# A minibinder against a peptidase M12A domain-containing protein

## The starting design

The starting design is a helical minibinder of 71 residues, modelled against a peptidase M12A domain-containing protein, of which the sequence shown may be a single domain.

Target sequence: MSKGNNNNLKSKMMENDIEVLRVLYKFICERENIKEIALKFCKVGKGGGCCSYIANKPKSISIDLRRINCGSAYVLCHEVAHQICISSEGNATHNAKFKKVEKDLVKKYANGAIARNLIW

Starting binder sequence: SEFERFRLLIAYFAVFKIAYQNGDPLFVNRYYRKFRDAAKSMPEQAKDQIAEADRDYEEAKAKHGGALPQQ

Structure prediction before any mutation:
């Protein structure tokens, strides 16, 4: 079949992954008692994601769509860890608290069915 | 649309599995129900996942005295 059919399949797979991350983010926020902020899917530089903020207030999480694979849930957890640490300490660095928060989130939310590559 | 429902089906199954792996009975029940609701309109497309979720759900109920909490 033509190149256009392959592009449609890849676009639909991306939309599936986006929906998984949106539902996962809602679940994480509810379970961890975190306020949801905007979750965006756009080009990001190094790292595959970012958590933007003003002062001590997180504003949005951005995930790079080109990095949506098994690692996408890990990137989400990394940015949620920034959301938590920015909110609680005003600190956006990868300090000791950040590393503990990130490790906990990854263990809970990125080390399971998402990492097993749920196939349909 | 059918595509939107399928995306929700995929997402609810994924989060159900995460809740099940975390041993969280409230979220297991919630996302099982969401998954099964989404699967009603496309049971053939989800038959393997339905079987897996049903087995996991029954196991979770057995671990919690035969019922899971609701919210």
């Amino acid at each position: 079949m033509s190149k256009g059919n392959n592009n449609n399949l890849k676009s639909k797979m991306m939309e599936n992954d986006i929906e998984v991350l949106r539902v996962l983010y809602k679940f994480i926020c509810e379970r961890e008692n975190i306020k949801e902020i905007a979750l965006k899917f756009c080009k990001v530089g190094k790292g595959g994601g970012c958590c933007s903020y003003i002062a001590n207030k997180p504003k949005s999480i951005s995930i790079d769509l080109r990095r949506i694979n098994c690692g996408s849930a890990y990137v989400l957890c990394h940015e949620v860890a920034h959301q938590i640490c920015i909110s609680s300490e005003g600190n956006a660095t990868h300090n000791a608290k950040f590393k503990k928060v990130e490790k906990d989130l990854v263990k809970k939310y990125a080390n399971g069915a998402i990492a097993r590559n749920l196939i349909w | 649309s059918e595509f939107e429902r399928f995306r929700l089906l995929i997402a609810y199954f994924a989060v159900f599995k995460i809740a099940y792996q975390n041993g969280d009975p409230l979220f297991v029940n919630r996302y099982y129900r969401k998954f099964r609701d989404a699967a009603k309109s496309m049971p053939e497309q989800a038959k393997d996942q339905i079987a897996e979720a049903d087995r996991d759900y029954e196991e979770a109920k057995a671990k919690h005295g035969g019922a899971l909490p609701q919210q």

The binder's helix 1 lies along the target helix that carries E19, V20, V23, L24 and F27. Its L9, I10 and F13 gather around the target's loop residue W120, as does Q49 from helix 3. Farther along, binder I18 meets target F27, Y109 and I114, and binder N22 hydrogen-bonds to the backbone of target K108. Helix 2 brings the binder's F27 and Y31 against the target's F27, while binder D24 and R30 form salt bridges with target R31 and E30, respectively.

All structures and outcomes are computed rather than measured, with the effect of each replacement inferred from how the predicted interface is rated. Each candidate is built on, and compared with, the best design so far, called the reference.

## Helices 1 and 2 along the target surface

The first candidate replaces Y with M at binder position 31 and ranks far lower. In the reference, this helix 2 tyrosine rests against target V23 and F27; with methionine, the binder cannot be placed reliably. A flexible chain may be a poor substitute for a broad, rigid ring on this hydrophobic patch.

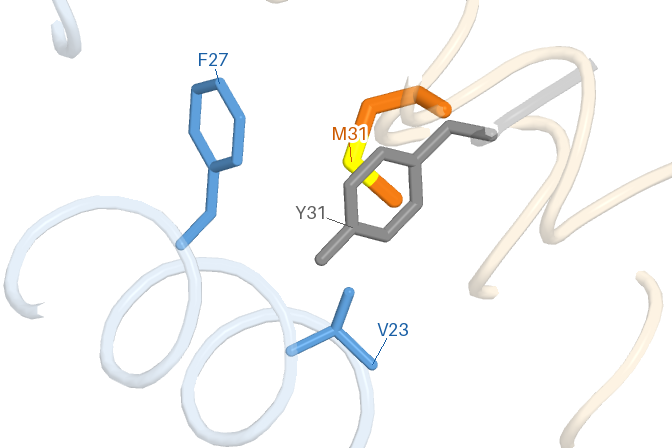
Y to M at binder position 31, with the old side chain gray, the new one orange, and target V23 and F27 blue. Throughout, dashed lines are the polar contacts of just the one model drawn; the text counts only contacts that most of the models share.

Replacing A with M at position 14 and Q with W at position 21, both in helix 1, leaves the ranking about level. M14 keeps the alanine's contact with target L118 and adds V20, while W21 reaches target I114, where glutamine had no stable partner. Binder Y31 also gains a hydrogen bond to target E30. However, binder L9 and Q49 lose W120 and I10 loses N16, so gains and losses may cancel.

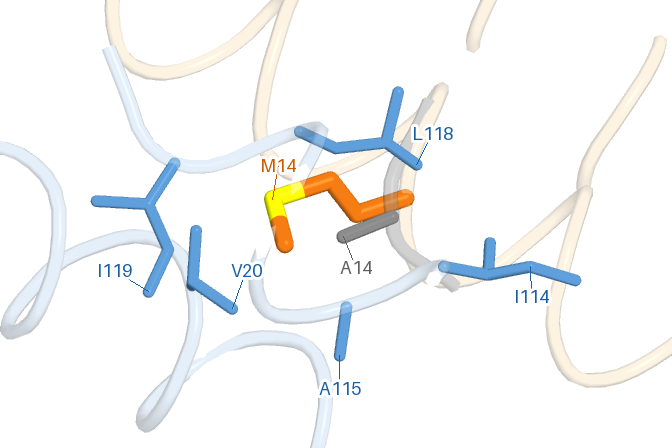
A to M at binder position 14, shown with target V20, I114 and L118.

F to L at position 6 is predicted to be harmless. The phenylalanine only grazes target N16 and W120, and leucine settles against W120. An aromatic ring seems unnecessary this early in helix 1, and the starting design remains the reference.

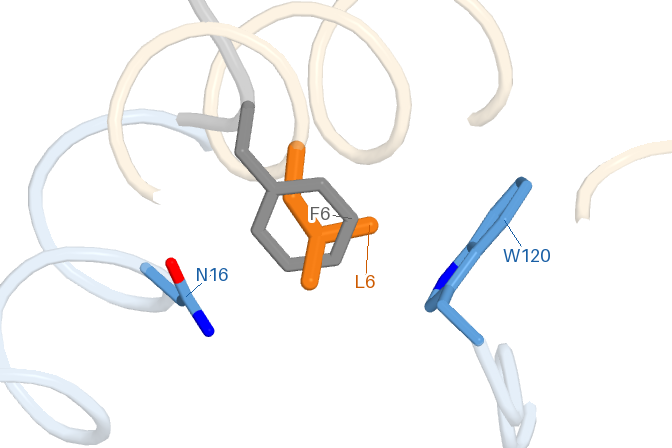
F to L at binder position 6, beside target N16 and W120.

The next candidate combines L to M at position 9 with V to L at position 15, and is predicted to be severely damaging. In the reference, L9 touches target W120 and V15 sits among target V23, L24 and F27. No dependable complex emerges, and this pair alone cannot show which replacement is responsible.

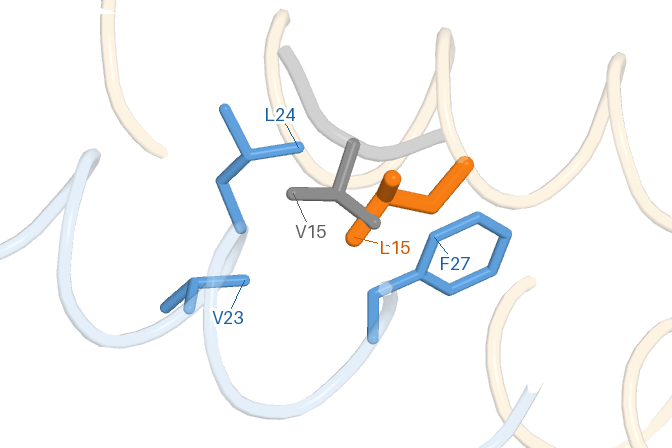
V to L at binder position 15, shown with target V23, L24 and F27.

A to N at position 11 is expected to hurt greatly. The alanine's methyl group fits against target E19, V20 and V23, where the helices approach closely, and with asparagine the binder's placement becomes uncertain. A larger, polar side chain probably finds neither room nor suitable hydrogen-bond partners there.

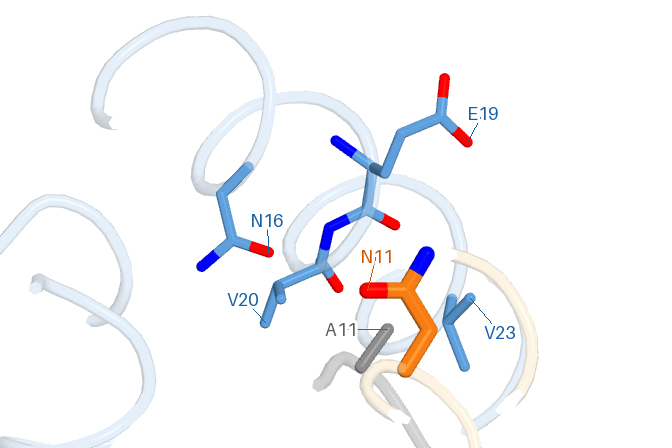
A to N at binder position 11, facing target N16, E19, V20 and V23.

With L to T at position 9 and Y to P at position 31, the candidate ranks far lower. T9 loses target W120, as do binder I10 and F13, and I10 also leaves N16. P31 keeps target F27 but gives up V23. New contacts from binder A14 to V20 and I18 to L24 evidently do not compensate. Proline may distort helix 2 and threonine offers little hydrophobic surface, but their effects cannot be separated.

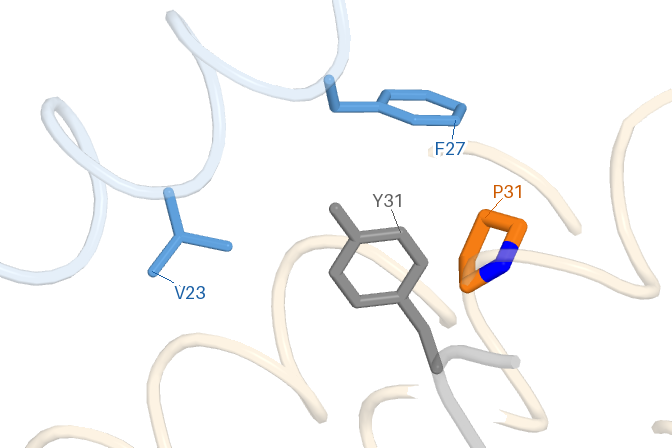
Y to P at binder position 31, next to target V23 and F27.

Together, F to A at position 6 and F to Y at position 13 are predicted to diminish binding. A6 loses the phenylalanine's faint contacts with target N16 and W120. Y13 still meets target L118 but no longer W120, perhaps because its hydroxyl shifts the ring. Both replacements reduce coverage of the tryptophan, and either could account for the decline.

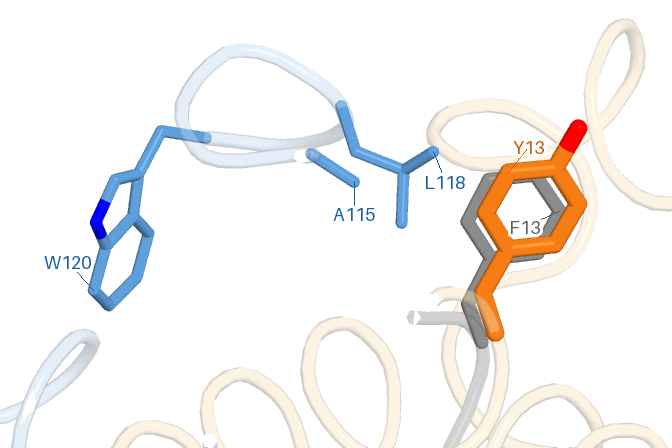
F to Y at binder position 13, shown with target A115, L118 and W120.

## The two ends and middle of helix 1

Made alone, V to L at position 15 is predicted to be very harmful. Valine nestles among target V23, L24 and F27, whereas leucine leaves the binder without a credible placement. Both are hydrophobic, so shape is the likely cause, with the longer chain holding the helices apart. This replacement would suffice to explain the earlier result with M9 and L15 together.

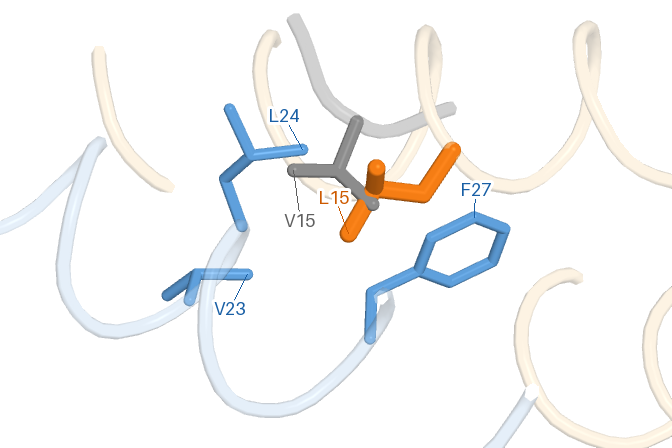
V to L at binder position 15 as a single replacement, amid target V23, L24 and F27.

I to V at position 18 is predicted to be helpful. Although shorter by one carbon, valine retains the isoleucine's contacts with target F27, Y109 and I114, while binder F13 exchanges target L118 for N117. The smaller side chain may let helix 1 seat more comfortably, though the contacts alone do not explain the gain. V18 is carried forward in the new reference.

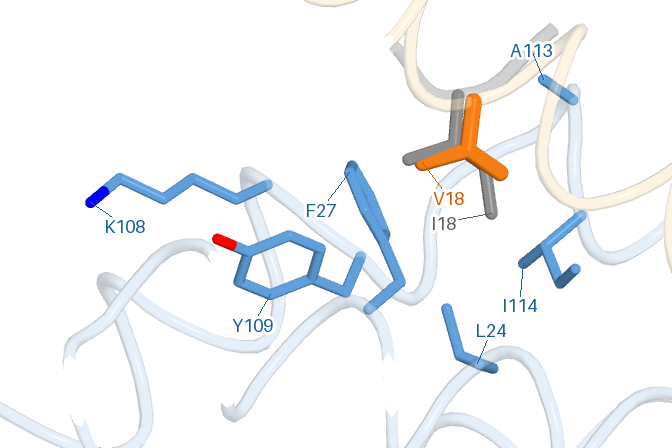
I to V at binder position 18, surrounded by target residues including F27, Y109 and I114.

A candidate with A to Y at position 14 and Q to N at position 21 ranks lower. In the current reference, A14 touches target V20; tyrosine adds L24, I114 and L118 and hydrogen-bonds to the backbone of Y109. N21 meets target I114, where glutamine only brushed N111 and A113. Yet binder L9 loses W120 and Y31 loses V23, suggesting that the new local contacts come at the expense of the overall fit.

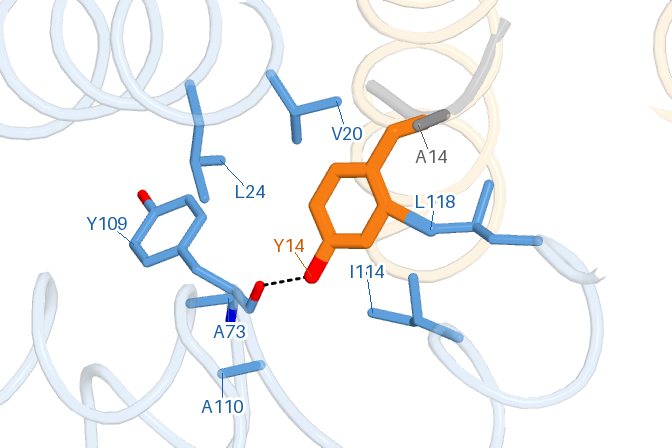
A to Y at binder position 14, shown with target V20, L24, Y109, I114 and L118.

L to A at position 8, paired with L to M at position 9, is predicted to boost binding. A8 only skims target E19, against which leucine rested, and M9 maintains the contact with W120. Binder I10 loses target N16, and F13 loses N117. Removing a hydrophobic group from beside a charged glutamate may help, as may fitting flexible methionine to the tryptophan ring, but neither can be credited alone. Both join V18 in the reference.

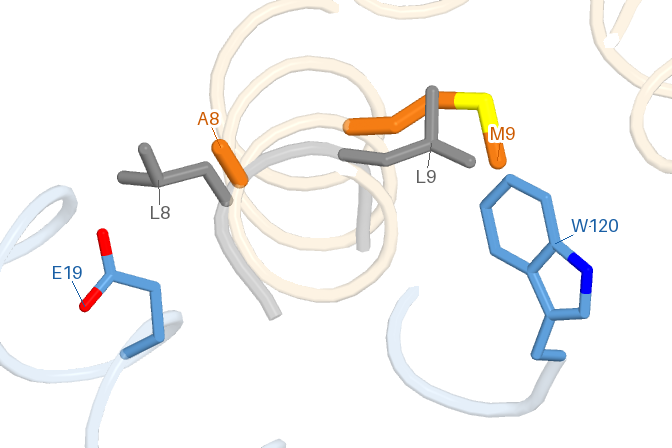
L to A at binder position 8 and L to M at position 9, with target E19 and W120.

## Side chains around the target's F27 and W120

F to W at binder position 27 is expected to hurt. This helix 2 phenylalanine lies against target F27, E30 and R31, and tryptophan keeps F27 and R31 but loses E30. The larger ring may match the surface between these residues less well.

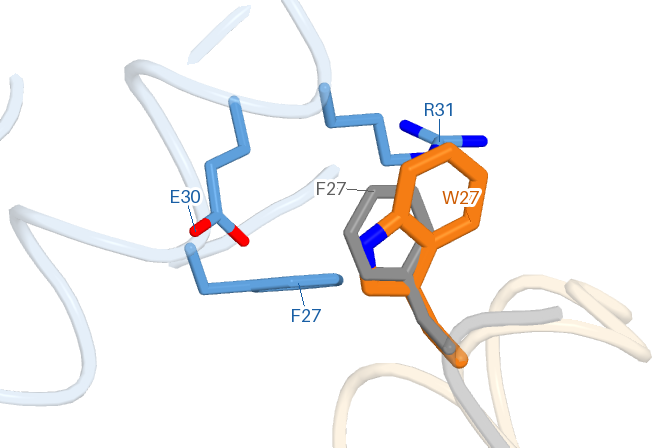
F to W at binder position 27, against target F27, E30 and R31.

Combining F to Y at position 6 with V to N at position 15 gives a candidate that ranks far lower. F6 touches target W120 in this reference and V15 meets V23, L24 and F27, but the candidate has no trustworthy bound arrangement. Asparagine is the likelier cause, since it would put an amide into a hydrophobic site already sensitive to leucine, although the tyrosine is not tested separately.

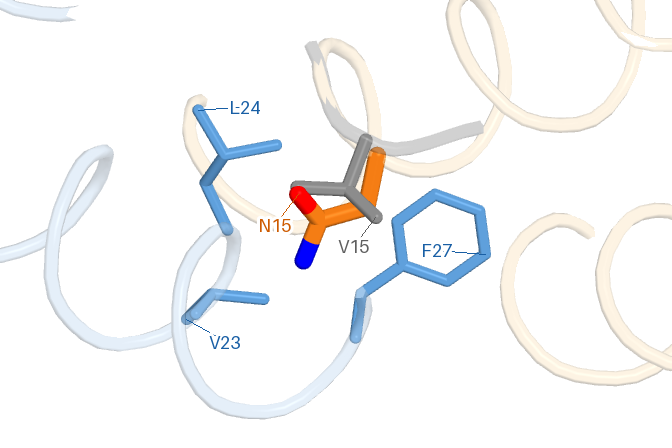
V to N at binder position 15, with the candidate laid onto the earlier design's pose beside target V23, L24 and F27.

F to R at position 6 is predicted to be tolerated, with no real gain. Arginine gives up the contact with target W120, while binder Q21 picks up A113. Position 6 thus appears to contribute little, which points tentatively to Y13 as the problem in the earlier pairing with A6. The reference is unchanged.

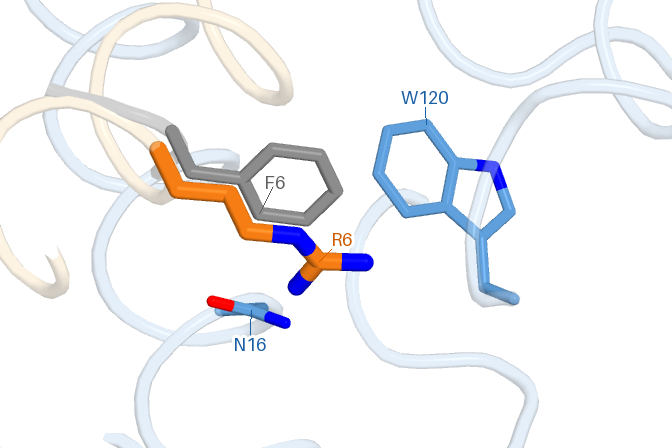
F to R at binder position 6, near target N16 and W120.

## Helix 3

Q to A at position 49 and E to A at position 58 are jointly predicted to be harmless. Alanine at 49 still touches target W120, so the glutamine's amide seems dispensable. Position 58 has no lasting target contact with either side chain.

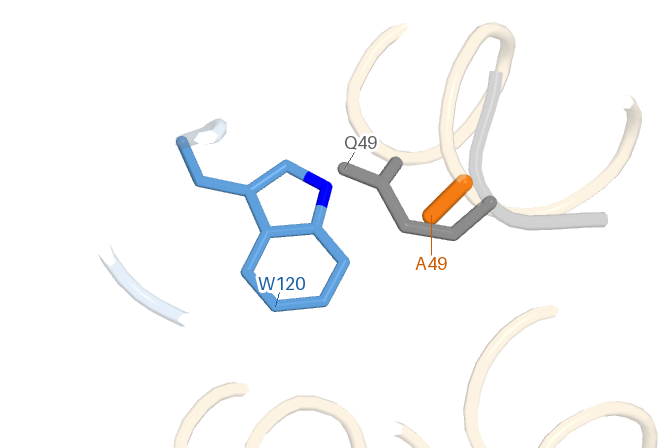
Q to A at binder position 49, beside target W120.

The ranking also stays about the same with Q to P at position 49 and A to M at position 60. Proline preserves the contact with target W120, and position 60 does not engage the target before or after. Proline often disrupts helices, but may be accommodated here because it falls early in helix 3. Neither helix 3 candidate is carried forward.

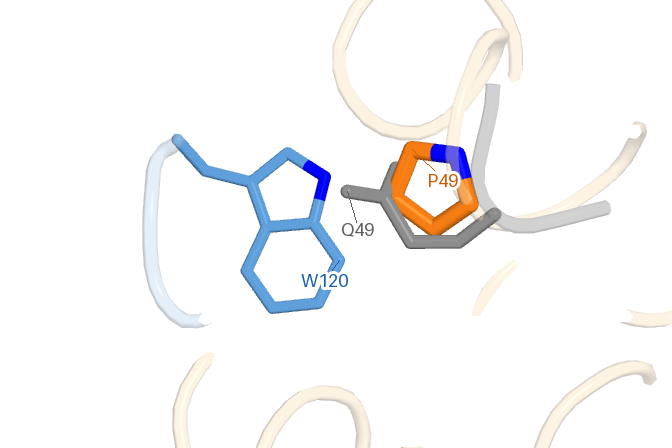
Q to P at binder position 49, beside target W120.

## Near the target's charged residues

A to G at position 8, together with F to I at position 27, is predicted to be highly damaging. In the reference, A8 is in slight contact with target E19, and binder F27 covers target F27, E30 and R31; the candidate yields no reliable complex. Glycine could loosen helix 1, and isoleucine removes an aromatic face, so either or both may be responsible.

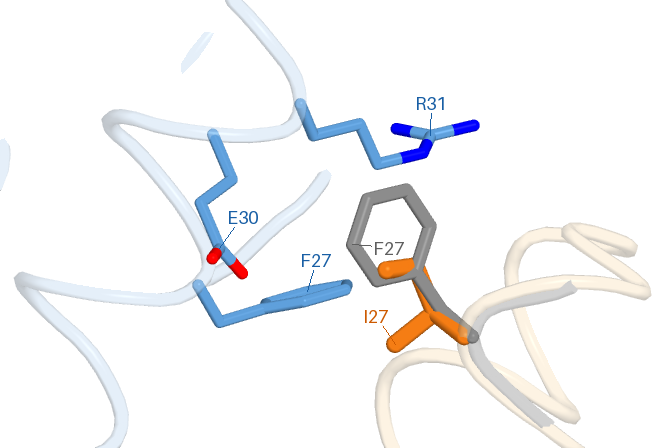
F to I at binder position 27, with the candidate laid onto the earlier design's pose next to target F27, E30 and R31.

The candidate carrying I to V at position 10 and D to A at position 24 ranks lower. V10 keeps target W120 and adds N16. A24, in the loop after helix 1, still touches target R31 but cannot form the aspartate's salt bridge. That lost charge pairing is the more plausible cause, though the valine's effect is not isolated.

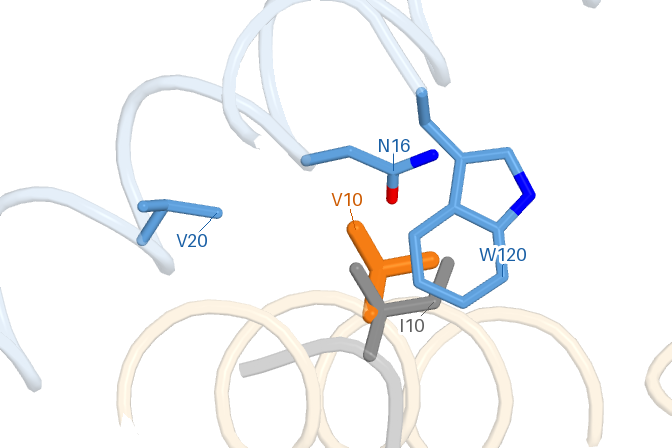
I to V at binder position 10, shown with target N16, V20 and W120.

E to R at position 2 is predicted to be neutral. Neither side chain has a stable target contact, which probably explains why reversing the charge matters so little. A new hydrogen bond from binder Q21 to target N111 brings no evident advantage, and the reference stands.

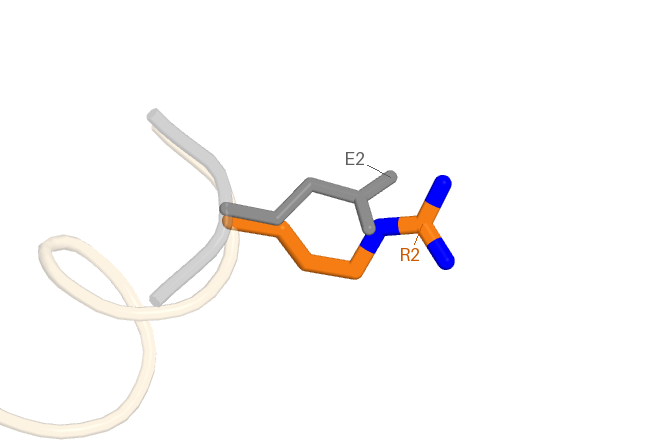
E to R at binder position 2, with no target residue close enough to be drawn.

## The final design

The best design carries L to A at position 8, L to M at position 9 and I to V at position 18. It ranks far higher than the start, and its interface is predicted with confidence.

Final binder sequence: SEFERFRAMIAYFAVFKVAYQNGDPLFVNRYYRKFRDAAKSMPEQAKDQIAEADRDYEEAKAKHGGALPQQ

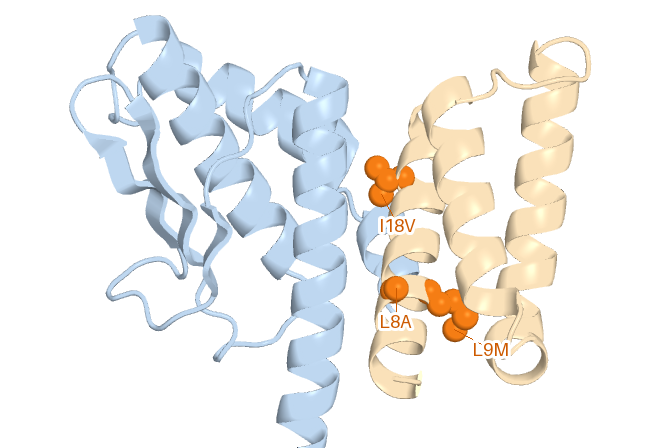
The whole final complex, with the target pale blue, the binder pale orange, and the side chains that differ from the start as orange spheres.

## What the target wants from a binder

The predictions favor compact hydrophobic side chains along helix 1: alanine at 11 against target E19, V20 and V23, valine at 15 among V23, L24 and F27, and valine at 18 against F27, Y109 and I114. On helix 2, they favor phenylalanine at 27 and tyrosine at 31, both meeting the target's F27. Binder M9, I10 and F13 supply hydrophobic cover for target W120, with M9 favored in combination with A8.

Polar contacts border this core. The predictions tentatively favor keeping binder D24 paired with target R31. The final model also has salt bridges from binder R7 to target E15 and binder R30 to target E30, and a hydrogen bond from binder N22 to the backbone of target K108, though these binder positions are never varied. Positions 2, 6, 49, 58 and 60 appear permissive.

The predictions most clearly disfavor asparagine at 11, leucine at 15, tryptophan at 27 and methionine at 31. Paired replacements also suggest caution with glycine at 8, tyrosine at 13 or 14, asparagine at 15, isoleucine at 27 and proline at 31. Overall, this target appears to reward a close, well-matched fit more than added bulk or extra contacts.